Designing a nanobody against enoyl-CoA hydratase

A helix-borne tryptophan, large and aromatic, is the landmark of this site on an Actinomycetes enoyl-CoA hydratase. An arginine sits beside it, and nearby strands and loops add hydrophobic and charged groups.

Target: MSVVVDRDGPVTIVSIDRAEARNAVDHVHAAALTEAFEEFDKDDEASVAVLHGRGGVFCAGADLKAVARGEVNIGAPGEGPAGMGPTRLLLSKPVIAAVDGYAVAGGLELAIWADLRVADPGAVFGVFCRRWGVPLIDGGTIRLPRLIGHSHALDMILTGRPVDAEEAHRMGLANRISAPGQALAEAVELARQLAGFPQVCMRQDRLSSYAQHDLPIGAAIGSEWQHGVVSLASDSVTGAGRFAAGAGRHGSFGGLEDA

Starting nanobody: QVQLQESGGGLVQAGDSLRLSCAASGRTSSIYSMGWFRQAPGKEREFVAASAGSTYYADSVKGRFTISRNNAKNTVYLQMNSLKPEDTAVYYCVAAVVERDSDTGELVLTDYWGQGTQVTVSS

Folding the sequences together gives this model.
């Protein structure tokens, strides 16, 4: 098994440790990644995960040798495992991808499944499978345009061109560029900062942001309110105290308007 | 520069197996992927398989062909099983290199091609 899970306090580090294959993900590694993130999501001691590839490459994509030999099939959503593992999951807690070297094809899809990307200056992103007619089926045609806009996403999807860390940052694909060799360390530091915030509010705001894609604006505002109420009920400093003590007793936030 | 030497082509009967090899030399450290294309007489060159740690196959060869790579030898292999007459083609090794274009400074993916090796599958 070449998926390694490490704990650093409230931070869980999930590493693909298959450097000889440039961290390509086959069905065994996909299952192991899925299990690792499901266990992370259930772990009350874990707040934020970091996804990393050991050995200087994030992930070069799917390893389809077993599929090519007829030993396994990649199932449709709901009918079997995802090709890259966790890409069909929506977790309740955030994940940061620490990207060294290649994050390409299915590896790009795994990187953009994470909420944030911290990229080494040597990172390379791309839909490199374009040139061989292999499709994006782990969320790439959905998440990429949502992250970087439709025009930038189509340029990557249609041309399959490589995108370096500096360009990725300019277009919003990478949220941070690390010092050389420091993508993992800086991703863990960012994860630790996130773990220090009130967790209910952060997680609800994250889920609210993901939920709005499926909703017209009026319904999206309603959904945002429902996520916010959960946070206000838990926040001991401002909203929860006002809500529980009477400001929201009849469904009103009149006290918030006076602030 | 990357140079590619192919081997393993030949004449076989339908249902037989054949293994192609391609060794890379030169500036091999910047090779992203190695793979195979083929061109049958009178047809356009078509993708067969590629390996960059990740693996990719054309639909026409899935289940029959397997690509593998030995990074220490900078060599890629194509194991071709259950060969059909339709697999008859010149098979070209290709190495894709991530490099900067000298004129524009842009990051590009450049292909380097072998001379090809003939595979003929008789019925």
């Amino acid at each position: 098994m070449s998926v390694v899970v490490d704990r650093d306090g409230p931070v869980t580090i999930v590493s693909i440790d298959r450097a000889e294959a440039r961290n390509a993900v086959d069905h065994v590694h996909a299952a192991a990644l899925t299990e690792a993130f499901e266990e992370f999501d259930k772990d009350d001691e874990a707040s934020v995960a970091v996804l990393h590839g050991r050995g200087g490459v994030f992930c070069a994509g799917a390893d389809l040798k077993a599929v090519a030999r007829g030993e396994v099939n990649i199932g449709a959503p709901g009918e079997g495992p995802a090709g890259m593992g966790p890409t069909r999951l929506l977790l309740s807690k955030p994940v940061i991808a620490a990207v060294d070297g290649y994050a390409v094809a299915g590896g790009l899809e795994l990187a953009i499944w994470a909420d944030l990307r911290v990229a080494d200056p040597g990172a390379v992103f791309g839909v490199f499978c374009r040139r061989w007619g292999v499709p994006l089926i782990d969320g790439g045609t959905i998440r990429l345009p949502r992250l970087i806009g439709h025009s930038h996403a189509l340029d990557m999807i249609l041309t399959g061109r490589p995108v370096d860390a500096e360009e990725a940052h300019r277009m919003g694909l990478a949220n941070r560029i690390s010092a050389p060799g420091q993508a993992l360390a800086e991703a863990v530091e960012l994860a630790r900062q996130l773990a220090g915030f009130p967790q209910v509010c952060m997680r609800q705001d994250r889920l609210s942001s993901y939920a709005q894609h499926d909703l017209p604006i009026g319904a999206a505002i309603g959904s945002e309110w429902q996520h916010g109420v959960v946070s206000l009920a838990s926040d001991s400093v401002t909203g929860a105290g006002r809500f529980a003590a009477g400001a929201g007793r009849h469904g009103s936030f009149g006290g918030l308007e006076d602030a | 520069q990357v140079q590619l030497q192919e081997s393993g082509g030949g004449l076989v009967q339908a249902g037989d197996s054949l293994r192609l090899s391609c060794a890379a030399s030169g500036r091999t450290s910047s090779i992203y992927s190695m793979g195979w294309f083929r061109q049958a007489p009178g047809k356009e060159r078509e993708f067969v398989a590629a390996s960059a740690g990740s693996t990719y196959y054309a639909d026409s060869v899935k289940g029959r062909f397997t690509i593998s790579r030995n990074n220490a030898k900078n060599t890629v292999y194509l194991q071709m099983n259950s060969l059909k007459p339709e697999d008859t083609a010149v098979y070209y090794c290709v190495a894709a290199v991530v490099e900067r274009d000298s004129d524009t400074g842009e990051l590009v993916l450049t292909d380097y091609w072998g001379q090809g090796t003939q595979v003929t599958v008789s019925s």

No assay is involved: every structure is predicted, and every outcome is a calculated judgment of the modelled interface. Numbering is sequential along each chain, not an antibody scheme. All changes are in the binder, and each mutant is built from and compared with the baseline, the best design so far.

1. p.Tyr32Ala + p.Tyr56Ala ranks far lower. In the baseline, CDR1 Tyr32 lies against target Tyr102, Val104 and Phe128, while CDR2 Tyr56 covers target Trp132 and Val134. The mutant cannot be placed reliably. Methyl groups probably cannot fill the space the rings leave, though the two losses are not separable.

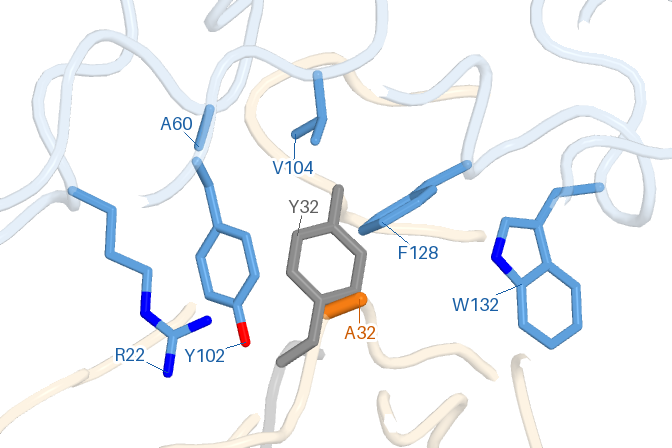
p.Tyr32Ala near target Tyr102, Val104 and Phe128, with the old side chain gray, the new one orange and target residues blue. Dashes in these pictures mark polar contacts in a single prediction; the text follows the consensus of the predictions, so the two can differ.

2. p.Tyr32Trp + p.Ser33Thr ranks about level, so the baseline stands. Trp32 keeps the tyrosine's contacts and also leans on target Arg22 and Ala60. Thr33 meets target Trp132 as serine does. There seems to be room for a larger ring, without net benefit in this pairing.

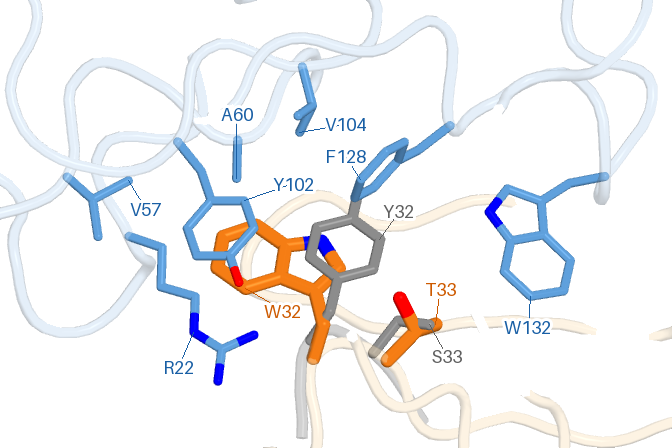
p.Tyr32Trp + p.Ser33Thr with target Arg22, Ala60, Phe128 and Trp132.

3. p.Thr55Gly + p.Arg100Phe is strongly disfavored by the calculation. Baseline Thr55, in CDR2, hydrogen-bonds to the target backbone at Ala62, Leu64 and Lys65, and CDR3 Arg100 forms a salt bridge with target Asp164. No trustworthy complex emerges. Glycine may loosen the loop, and phenylalanine cannot pair with a carboxylate.

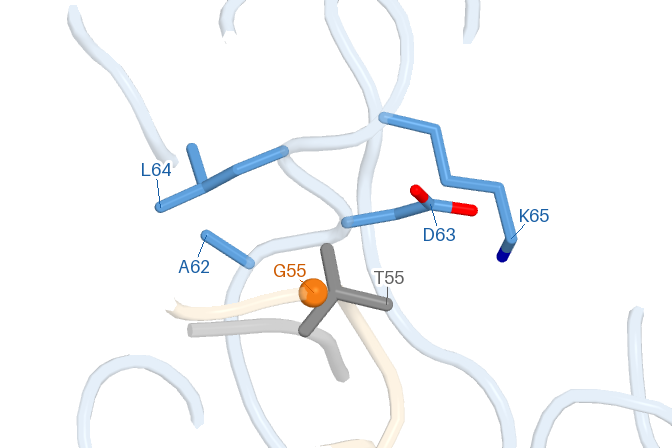
p.Thr55Gly, laid onto the baseline pose, beside target Ala62 to Lys65.

4. With p.Ser54Gly + p.Val98Leu, predicted affinity increases, and both changes enter the baseline. CDR2 residue 54 gives up its hydrogen bond to the backbone of target Ala60 and now only grazes the surface. In CDR3, Leu98 keeps valine's contact with target Tyr102 and exchanges Phe128 for Val124 and Pro162. Binder Tyr32 and Ala52 also reach target Trp132. Longer hydrophobic reach or a resettled CDR2 could explain the gain.

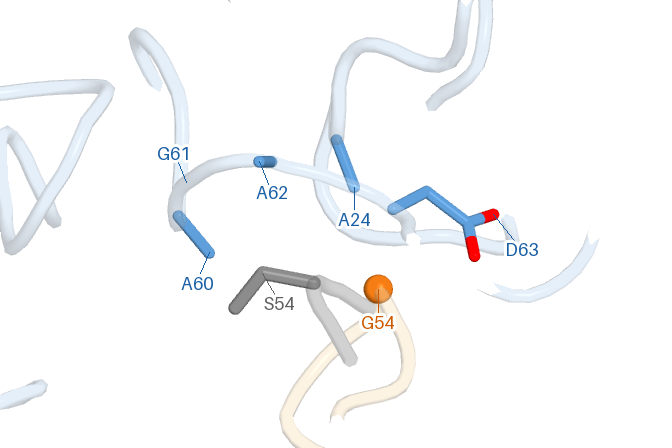
p.Ser54Gly beside target Ala24 and Ala60 to Asp63.

5. p.Gly54Lys + p.Val108Phe scores far below the baseline. Gly54 lies lightly against target Ala24, Ala62 and Asp63, and CDR3 Val108 just brushes target Pro162. The mutant's placement is uncertain. Either bulky replacement might crowd the interface.

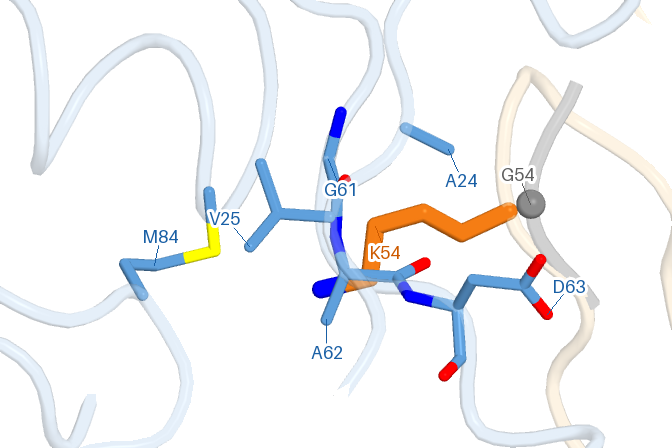
p.Gly54Lys, laid onto the baseline pose, near target Ala24, Ala62 and Asp63.

6. For p.Tyr32Phe + p.Leu109Met, predicted affinity decreases. Phe32 keeps target Tyr102, Val104 and Phe128, but trades packing on Trp132 for Arg22. In CDR3, Met109 retains leucine's contacts with target Phe128 and Arg131 but loses Pro162. Branched leucine may fit this surface better, although either change could be responsible.

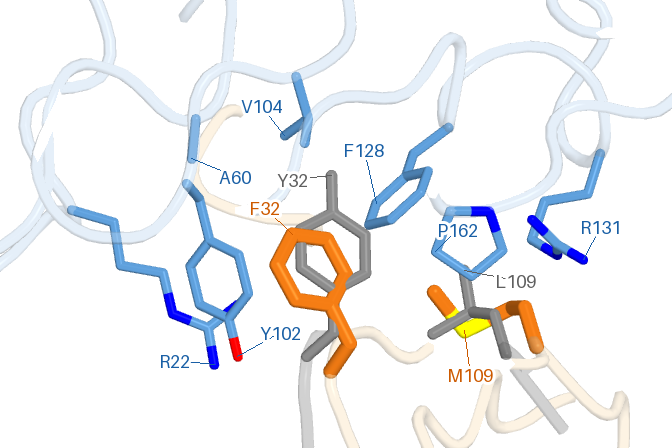
p.Tyr32Phe + p.Leu109Met with target Arg22, Phe128, Arg131 and Pro162.

7. p.Thr55Ser + p.Tyr56Phe ranks much lower. Ser55 keeps a backbone hydrogen bond with target Leu64 but lacks threonine's bonds to Asp63. Phe56 loses tyrosine's hydrogen bonds to the target backbone at Ala60 and Ala62, and leaves Trp132 for Val134. Though conservative, the changes apparently undo a polar network holding CDR2 to the target loop.

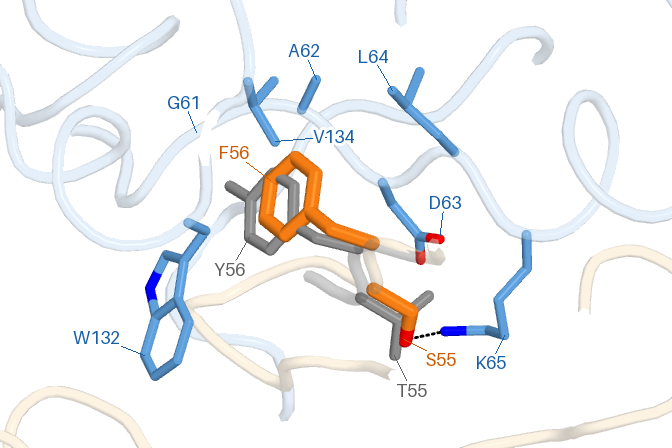
p.Thr55Ser + p.Tyr56Phe with target Gly61 to Lys65, Trp132 and Val134.

8. The calculation heavily disfavors p.Ala50Gln + p.Arg100His and finds no dependable binding mode. Baseline Ala50, in CDR2, sits against target Trp132, where glutamine may be too large and polar. Histidine, short and mostly neutral, is unlikely to reproduce the salt bridge from Arg100 to target Asp164.

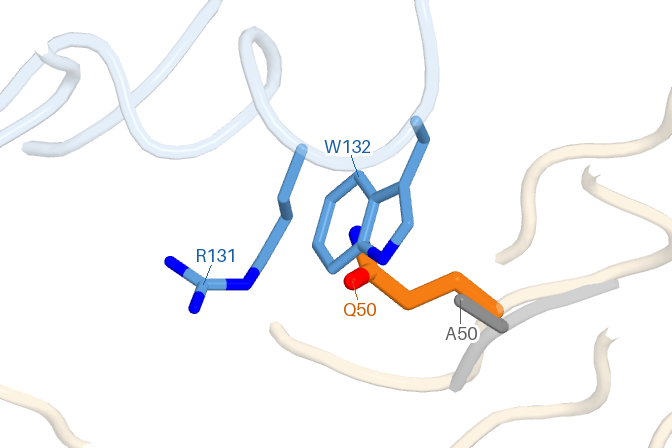
p.Ala50Gln, laid onto the baseline pose, beside target Arg131 and Trp132.

9. p.Ala52Gly + p.Gly54Ser scores below the baseline. CDR2 residue 52 loses its packing on target Trp132, as do binder Tyr32 and Ser33. The restored Ser54 hydrogen-bonds to the target backbone from Ala60 to Ala62, while binder Thr55 loses its backbone bond to target Asp63. New hydrogen bonds, it seems, need not repay disruption nearby.

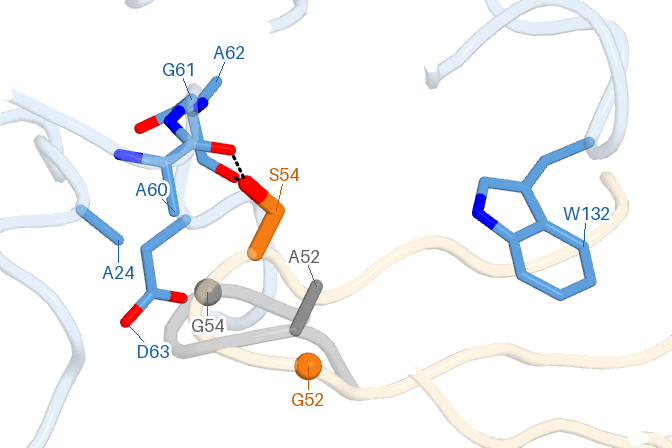
p.Ala52Gly + p.Gly54Ser with target Ala60 to Asp63 and Trp132.

10. Predicted affinity decreases sharply for p.Thr55Arg + p.Arg100Met, and the complex cannot be modelled with confidence. A long arginine may not fit where Thr55 bonds to target Asp63, Leu64 and Lys65. Methionine approaches the length of Arg100 but has no charge to offer target Asp164.

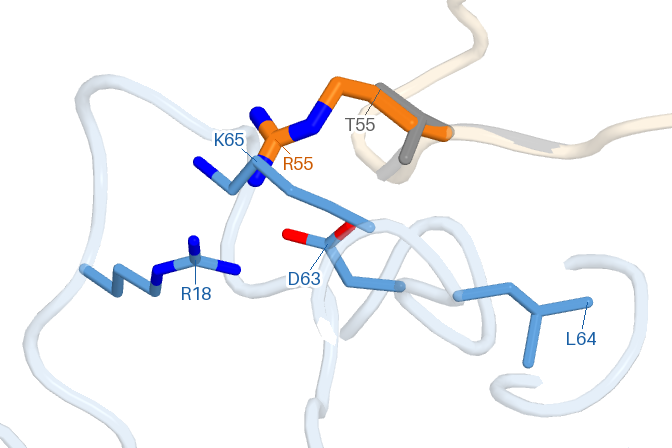
p.Thr55Arg, laid onto the baseline pose, near target Asp63, Leu64 and Lys65.

11. p.Tyr32Ala + p.Thr55Ala ranks far below the baseline, again without a reliable placement. Ala32 lacks the ring that covers target Tyr102, Val104, Phe128 and Trp132, and Ala55 lacks a hydroxyl for the target loop around Asp63. Both losses plausibly contribute.

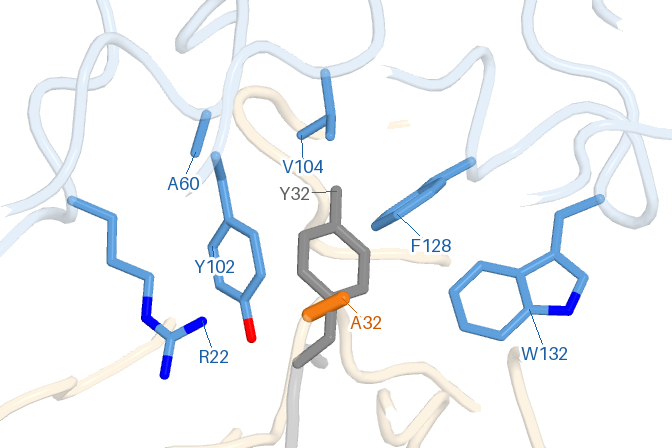
p.Tyr32Ala with target Tyr102, Val104, Phe128 and Trp132.

12. p.Ser30Gly + p.Ala52Gly is favored by the calculation and becomes the baseline. CDR1 residue 30 only skims target Tyr102 before and after. Residue 52 exchanges packing on target Trp132 for a backbone hydrogen bond to Arg22. Framework Phe37 now meets that tryptophan, while binder Tyr32 leaves it and bonds to the backbone of target Ala60. Glycine may let the loops resettle, but since p.Ala52Gly also appears in mutant 9, any benefit appears to depend on context.

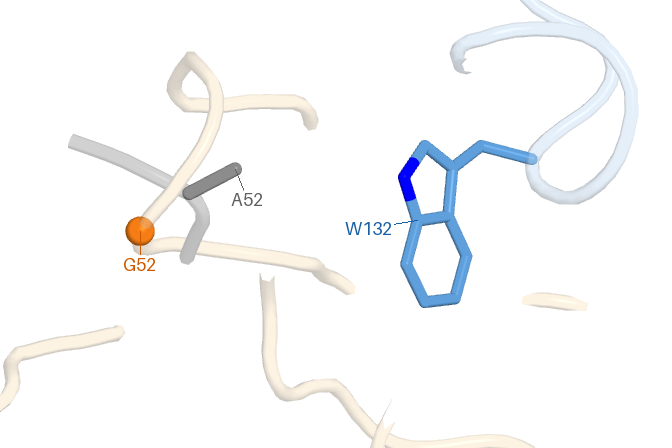
p.Ala52Gly beside target Trp132.

13. p.Tyr32Phe + p.Val94Leu scores above the baseline, and both changes are kept. Phe32 loses the hydrogen bond to target Ala60, adds packing on Arg22 and still covers Tyr102, Val104 and Phe128. At the base of CDR3, Leu94 contacts target Trp132 as valine does, perhaps more snugly. The contacts do not settle the cause, and mutant 6 shows that Phe32 does not guarantee a gain.

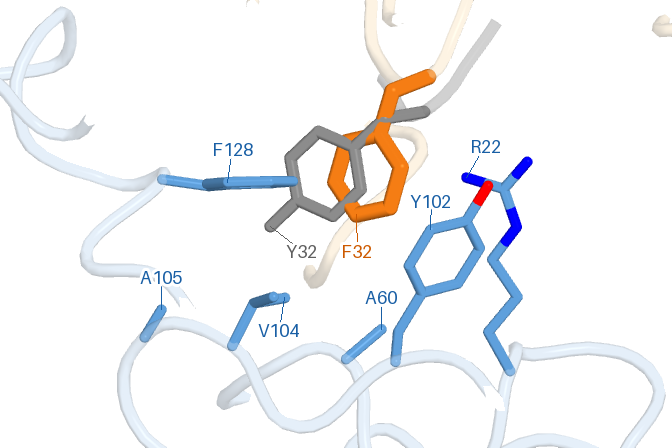
p.Tyr32Phe with target Arg22, Ala60, Tyr102, Val104 and Phe128.

14. p.Met34Val + p.Asp111Gln is strongly disfavored by the calculation. CDR1 residue 34 has only marginal contact with target Trp132 in either form. In CDR3, Gln111 reduces the salt bridge with target Arg131 to a hydrogen bond, and binder Ala96 loses contact with that arginine. The missing charge is a likely cause, though Val34 could disturb the nanobody's core.

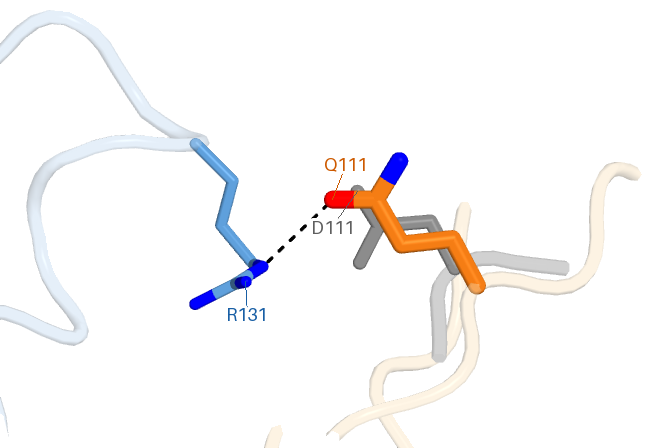
p.Asp111Gln beside target Arg131.

15. With p.Leu94Glu + p.Asp111Tyr, predicted affinity decreases steeply. Tyr111 rests on target Arg131 without a salt bridge. Glu94 forms one instead, but loses leucine's contact with target Trp132, and binder Phe37 also leaves that ring. Relocating the charge apparently fails to compensate for the lost hydrophobic packing.

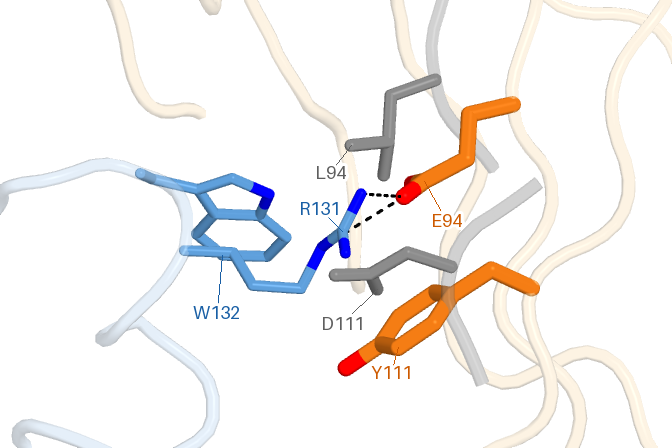
p.Leu94Glu + p.Asp111Tyr with target Arg131 and Trp132.

The best design is mutant 13, which carries p.Ser30Gly + p.Tyr32Phe + p.Ala52Gly + p.Ser54Gly + p.Val94Leu + p.Val98Leu. It ranks far higher than the start, and its interface is predicted with confidence.

Final nanobody: QVQLQESGGGLVQAGDSLRLSCAASGRTSGIFSMGWFRQAPGKEREFVAASGGGTYYADSVKGRFTISRNNAKNTVYLQMNSLKPEDTAVYYCLAAVLERDSDTGELVLTDYWGQGTQVTVSS

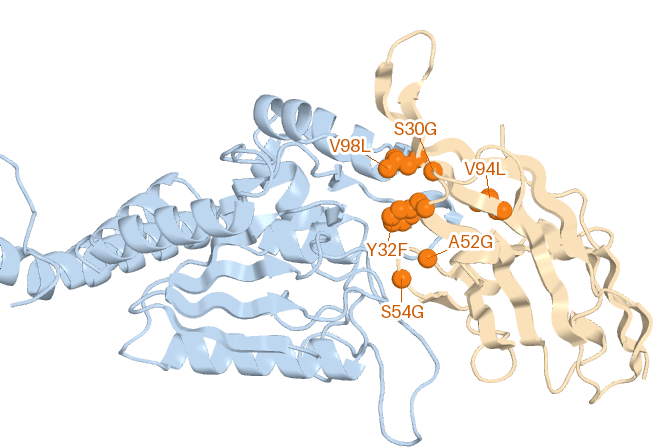
The whole final complex, with the target pale blue, the binder pale orange and side chains that differ from the start as orange spheres.

What does this target want? The changes come in pairs, so preferences at single positions are inferences. The predictions favor surrounding target Trp132 with hydrophobic groups: binder Phe37, Phe47, a small Ala50, Tyr56 and Leu94. They favor an aromatic ring at binder position 32 over target Tyr102, Val104 and Phe128, and leucines at 98, 107 and 109 around target Pro162. Binder Thr55 and Tyr56 supply hydrogen bonds to the target loop around Ala62, with glycines favored in combination at 30, 52 and 54. Charges should stay matched: binder Arg100 with target Asp164, and binder Asp111 with target Arg131. The calculations argue against removing the ring at 32, replacing Thr55 or Tyr56, adding bulk at 50 or 54, putting charge at 94, or giving up either salt bridge.